The target is an RNA polymerase sigma factor 70 region 4 type 2 domain-containing protein from Sphingomonas.

Target sequence: MDSVMNRDDIAARYRAAFQALPARTRTVFWLHCMLGRKISVVAQELTIPTVEVEDHLAAALVAIGSALDAQAVDAPVGE

Starting antibody Fv, numbered sequentially along each chain: VH: QVQLQESGPGLVKPSETLSLTCTVSGSSISSYNFHWVRQPPGKGLEGLGVIFFIDIEKYNSALMSRVTISKDNSKSQVSLKMSSLTAADTAVYYCARTYKYRGMDVWGQGTTVTVSS VL: DIQMTQSPSSLSASLGDRVTISCSASQGIKDILNWYQQKPDGTVKLLIYYASSLASGVPSRFSGSGSGTDYTLTISSLQPEDIATYYCQQYYSEEFTFGGGTKLEIK

All structures and binding outcomes here were computed, not measured.

The first mutant, heavy p.Phe52Ser, ranked lower than the starting design. In CDR-H2, Phe52 had rested against target Trp30 and Met34. The mutant could not be placed reliably, perhaps because a small polar serine cannot cover that hydrophobic surface.

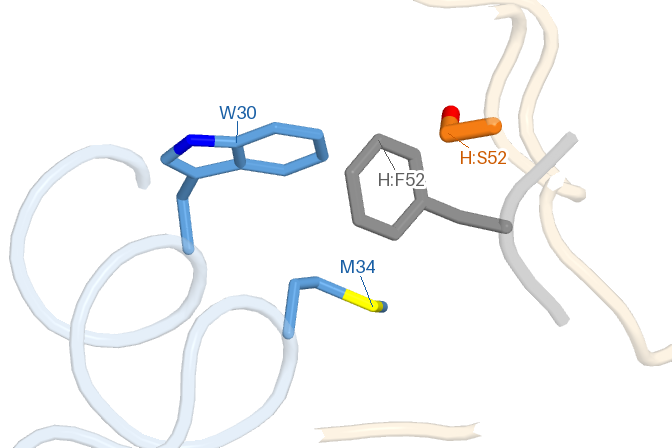
Heavy p.Phe52Ser beside target Trp30 and Met34, with the old side chain gray, the new one orange and target residues blue. In every panel, a dashed line is a polar contact in that particular model; the discussion ignores those that don't recur across predictions.

Heavy p.Asn33Tyr with light p.Tyr92Leu was predicted to weaken binding. Heavy Asn33 had only grazed target Met34, whereas light Tyr92 in CDR-L3 lay against target Arg37 and Glu45 and hydrogen-bonded to both. Leucine has no polar side-chain group to offer Glu45, but the uncertain pose left either substitution a possible cause.

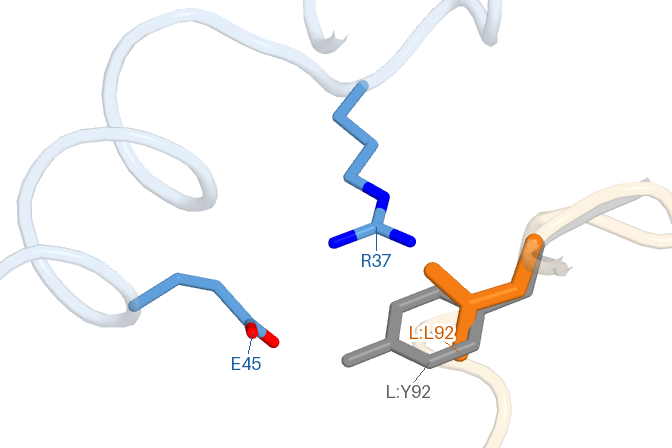
Light p.Tyr92Leu laid onto the earlier pose, with target Arg37 and Glu45.

Computed binding went down with heavy p.Ile54Tyr and light p.Ile32Gln. The heavy isoleucine had nestled among target Phe18, Trp30 and Met34, and the light one, in CDR-L1, against target Arg37. No dependable pose emerged; tyrosine may have been too bulky, or glutamine a poor fit.

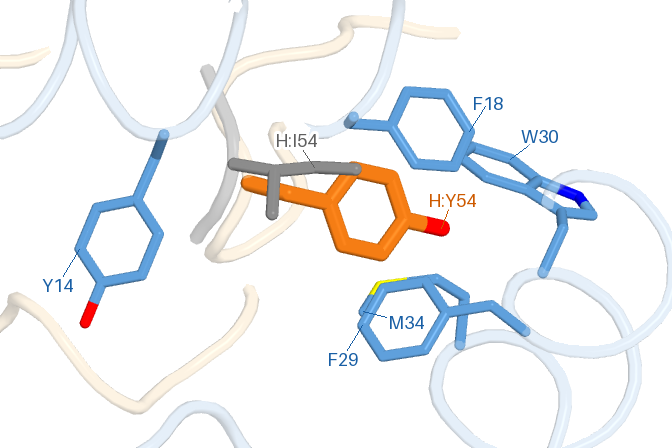
Heavy p.Ile54Tyr laid onto the earlier pose, among target Tyr14, Phe18, Phe29, Trp30 and Met34.

Heavy p.Ser30Asn with heavy p.Phe53Leu ranked higher and became the current lead. Asn30 brushed target Ile10 and Tyr14, where serine had made no stable contact. Leu53 kept target Met34 but gave up the ring's contact with target Tyr14. Elsewhere, heavy Lys100 reached target Cys33, and heavy Phe52 replaced light Phe96 against target Leu35. The gain could not be assigned to either substitution.

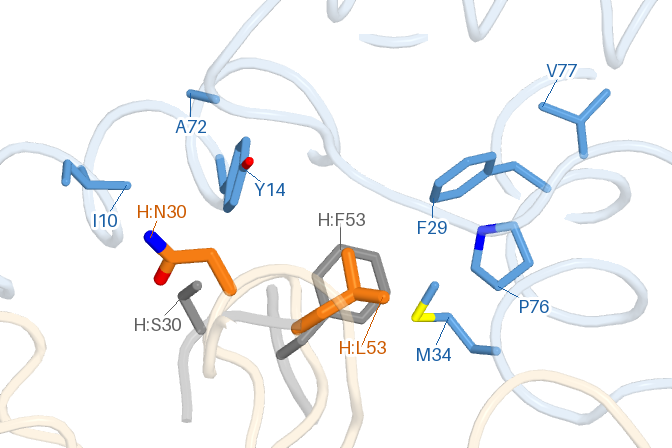
Heavy p.Phe53Leu and p.Ser30Asn, with target Ile10, Tyr14, Phe29 and Met34.

Predicted affinity was lower for heavy p.Tyr99Asn with light p.Tyr92Phe, and the pose was unresolved. Heavy Tyr99 in CDR-H3 had lacked a steady partner. Phenylalanine, like leucine earlier, removed the light Tyr92 hydroxyl, suggesting that the hydrogen bond to target Glu45 mattered, though neither was tested alone.

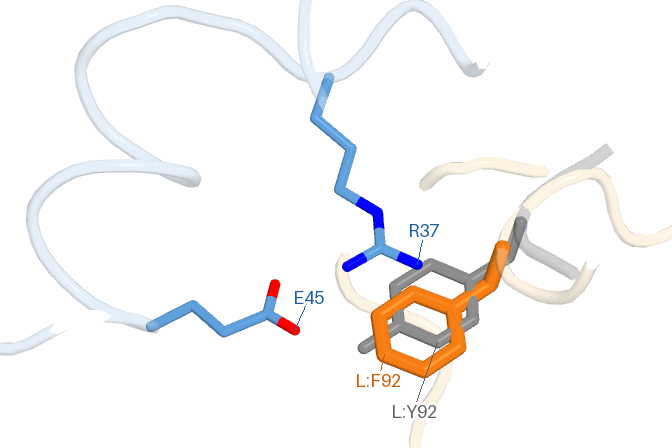
Light p.Tyr92Phe near target Arg37 and Glu45.

Heavy p.Asp55Val with heavy p.Tyr101Asn was expected to hurt. Val55 retained the contact with target Ala11 and the backbone hydrogen bond to target Arg15, but could not form aspartate's salt bridge to that arginine. Asn101 stayed against target Gly36 and added a hydrogen bond to its backbone, while heavy Ile54 lost target Phe29. The missing charge pair was a plausible cause.

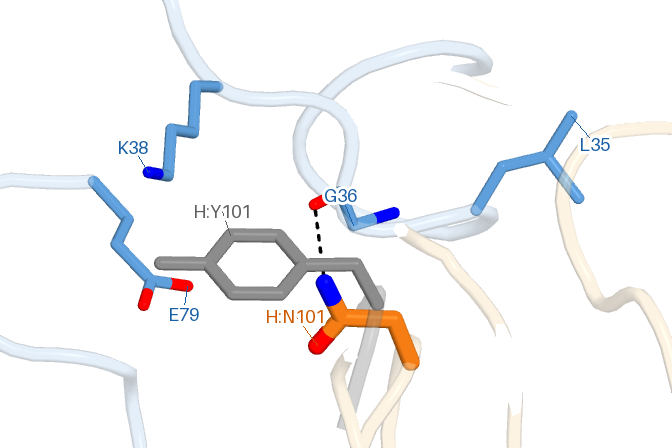
Heavy p.Tyr101Asn with target Leu35, Gly36, Lys38 and Glu79.

Heavy p.Ile51Leu ranked far lower. Ile51 had no steady target contact and the mutant had no reliable pose, so contacts did not explain this. The branched isoleucine may have supported the shape of CDR-H2.

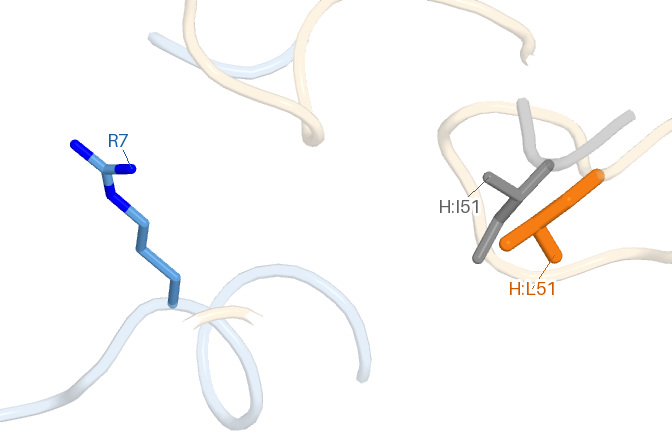
Heavy p.Ile51Leu and target Arg7.

With heavy p.Phe52Gly and heavy p.Tyr99His, computed binding fell sharply and the placement became uncertain. Tyr99 still had no regular partner, but Phe52 had covered target Trp30, Met34 and Leu35. Glycine removed that cover, consistent with the serine result.

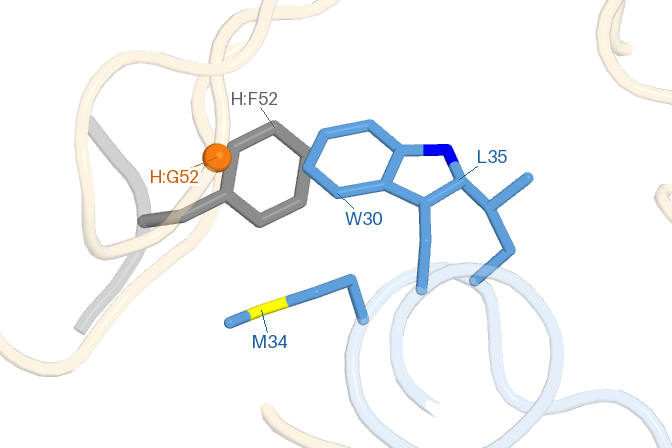
Heavy p.Phe52Gly with target Trp30, Met34 and Leu35.

Light p.Tyr50Leu was predicted to weaken binding greatly. This CDR-L2 tyrosine had lain along target Lys38 and, in the starting design, hydrogen-bonded to the backbone of that loop. Leucine gave no trustworthy pose, possibly because it offered neither a flat ring for the lysine nor a hydroxyl.

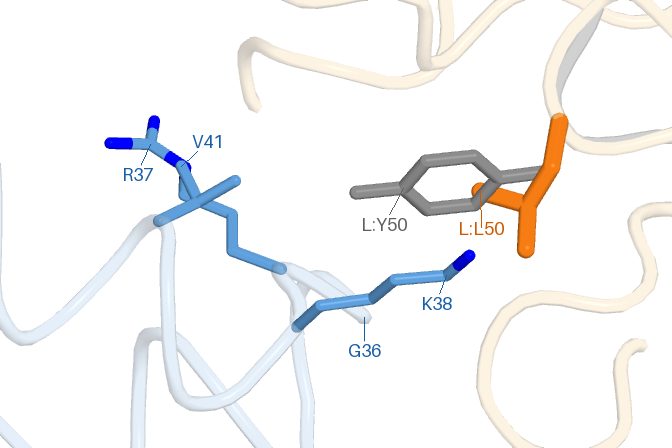
Light p.Tyr50Leu laid onto the earlier pose, with target Gly36, Arg37, Lys38 and Val41.

Heavy p.Ile54Val with light p.Tyr91Asp ranked far higher and was carried forward as the current lead. The smaller Val54 kept target Phe18, Phe29 and Met34 while releasing Trp30. Light Tyr91 had scarcely reached target Leu35; Asp91 made a backbone-to-backbone hydrogen bond with target Gly36. Heavy Asn30 settled against target Tyr14, and heavy Asn33 met target Met34 and bonded to the target Cys33 backbone, although heavy Phe52 lost target Leu35. Two smaller side chains may have let the loops seat more closely, but their separate contributions were unknown.

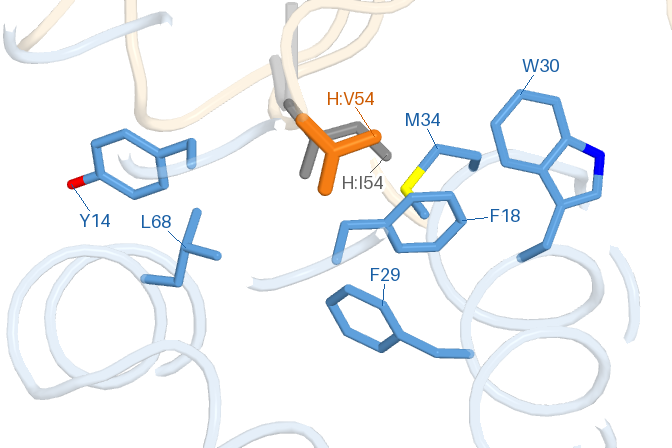
Heavy p.Ile54Val among target Phe18, Phe29, Trp30 and Met34.

Predicted affinity was much lower for heavy p.Tyr101Phe with light p.Ile32Leu. Heavy Tyr101 had touched target His32, Gly36 and Lys38, and light Ile32 target Gly36 and Arg37. Without a credible pose, the lost hydroxyl and the altered branching were both candidates.

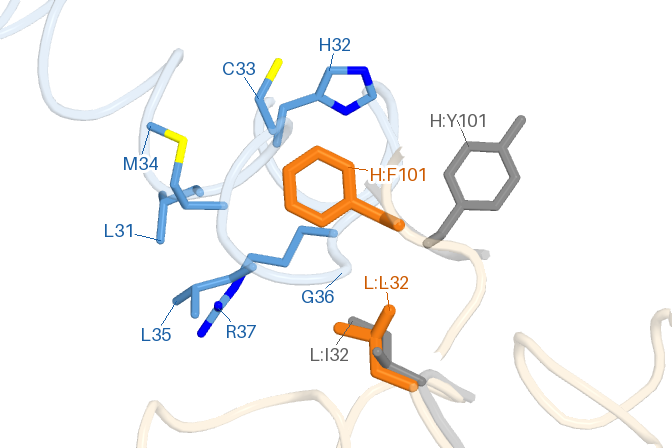
Heavy p.Tyr101Phe and light p.Ile32Leu laid onto the earlier pose, along target Leu31 to Arg37.

Light p.Lys30Gly was expected to hurt badly. The CDR-L1 lysine had leaned on target Val41 and formed a salt bridge with target Glu45. Glycine could do neither and may also have loosened the loop; no firm pose was found.

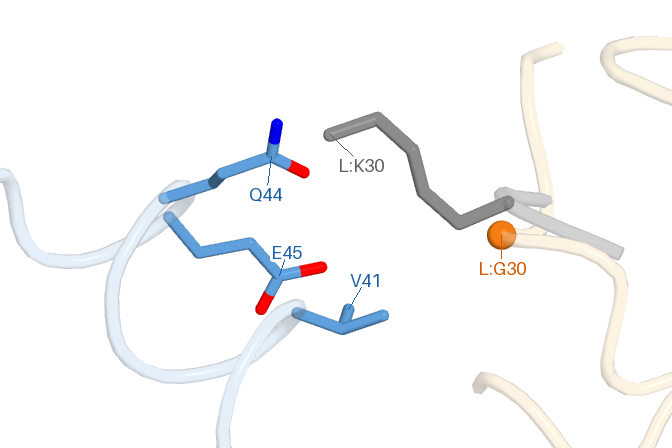
Light p.Lys30Gly facing target Val41, Gln44 and Glu45.

Heavy p.Ile29Leu with heavy p.Tyr99Glu ranked far lower. Neither residue at position 29 held a target contact. Tyr99 had by then come to rest on target Cys33, which glutamate failed to engage. The binder shifted, taking heavy Asn33 off target Cys33 and Met34, and heavy Asp55 off target Ala11. Either substitution might have disturbed the loops.

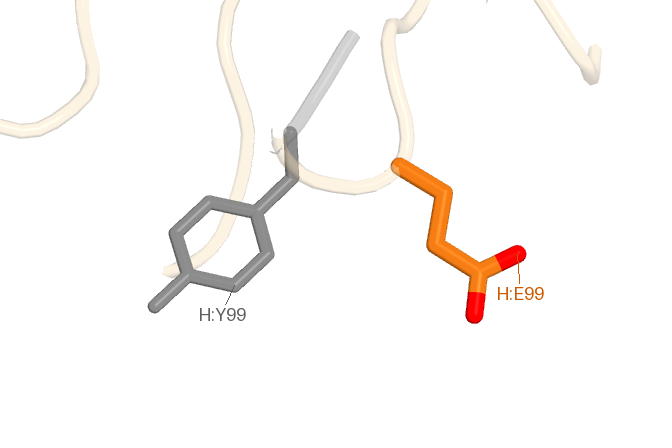
Heavy p.Tyr99Glu, with the old binder laid onto the new pose and no target residue close enough to draw.

Computed binding dropped with heavy p.Arg102Glu and heavy p.Asp105Tyr. Both CDR-H3 positions had been free of steady contacts. Glu102 now touched target Pro76 and Val77 and bonded to the latter's backbone, and Tyr105 also met that valine. Meanwhile heavy Asn33, heavy Tyr99 and light Ile32 lost target Met34, Cys33 and Gly36, respectively. Reaching the target's tail apparently did not repay losses at the center.

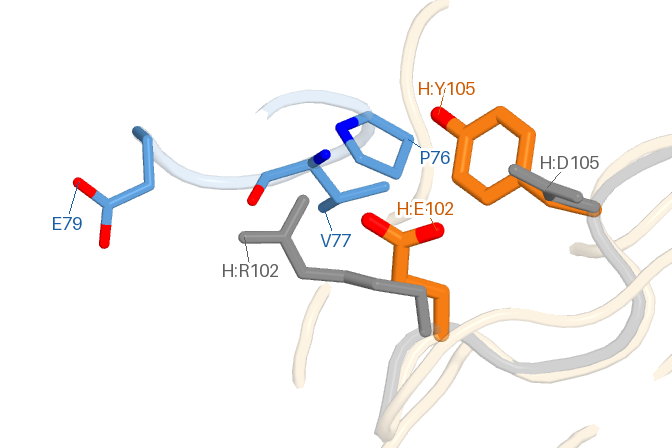
Heavy p.Arg102Glu and p.Asp105Tyr with target Pro76, Val77 and Glu79.

Heavy p.Lys100Val was predicted to weaken binding markedly. Lys100 had stretched along target His32 and Cys33, with a backbone-to-backbone hydrogen bond to the cysteine; the shorter valine only skimmed Cys33. The pose moved, and heavy Asn33 and Tyr99 also lost target Cys33, despite new contacts with target Leu35, Gly36 and Gln71.

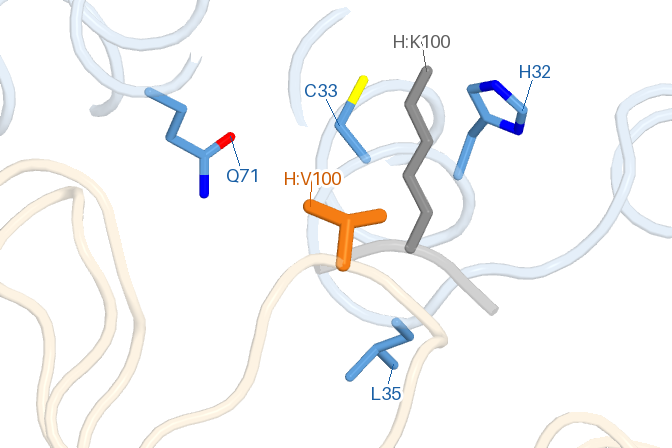
Heavy p.Lys100Val with target His32, Cys33, Leu35 and Gln71.

Heavy p.Lys100Pro ranked far below the current lead. Proline, which lacks a backbone NH, made only glancing contact with target Cys33, Met34 and Gly36. Again the binder shifted and heavy Asn33 and Tyr99 left target Cys33. Both replacements suggested a need for a long, flexible residue here.

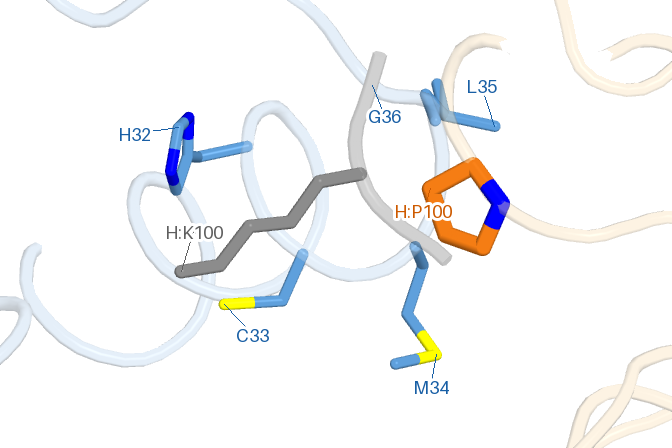
Heavy p.Lys100Pro along target His32 to Gly36.

Predicted affinity was higher with light p.Ile32Val, which became the current lead. Valine kept isoleucine's contacts with target Gly36 and Arg37, and light Tyr50 gained a hydrogen bond to the target Lys38 backbone, so a smaller branched residue may have fitted this loop better. Contacts explained the gain only partly: heavy Asn33 left target Met34, heavy Tyr99 left target Cys33, heavy Lys100 lost its backbone bond, and heavy Asp72 approached the like-charged target Asp8.

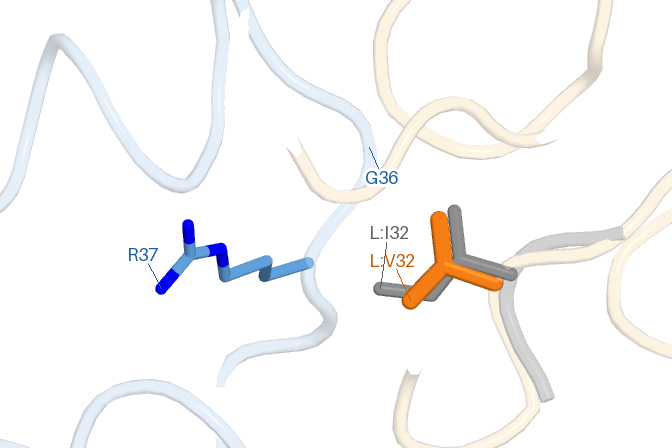
Light p.Ile32Val against target Gly36 and Arg37.

That mutant was the best overall, ranking far above the start with a confidently predicted interface. It carried heavy p.Ser30Asn, p.Phe53Leu and p.Ile54Val, and light p.Ile32Val and p.Tyr91Asp.

Final sequence: VH: QVQLQESGPGLVKPSETLSLTCTVSGSSINSYNFHWVRQPPGKGLEGLGVIFLVDIEKYNSALMSRVTISKDNSKSQVSLKMSSLTAADTAVYYCARTYKYRGMDVWGQGTTVTVSS VL: DIQMTQSPSSLSASLGDRVTISCSASQGIKDVLNWYQQKPDGTVKLLIYYASSLASGVPSRFSGSGSGTDYTLTISSLQPEDIATYYCQQDYSEEFTFGGGTKLEIK

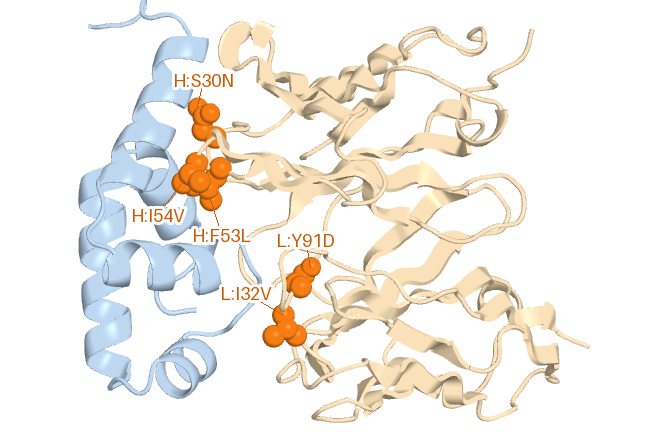
The final complex, with the target pale blue, the binder pale orange and side chains that differ from the start as orange spheres.

For the target's hydrophobic patch of Phe18, Phe29, Trp30 and Met34, the predictions favored an aromatic ring at heavy 52 beside modest aliphatic residues, Leu53 and Val54, with heavy Ile51 preserved. Along target His32 to Lys38, they favored the long heavy Lys100, aromatic light Tyr50, compact light Val32, and backbone hydrogen bonds from heavy Asn33 and light Asp91. They also favored complementary polar partners: heavy Asp55 for target Arg15, and light Lys30 and Tyr92 for target Glu45. Support for heavy Leu53, Val54, Asn33 and Asp55, light Asp91 and Tyr92, and keeping heavy Tyr99 and Tyr101 came only from paired substitutions. The predictions argued against stripping the ring from heavy 52 or light 50, shortening or stiffening heavy 100, removing the salt bridges, and trading central contacts for the target's tail.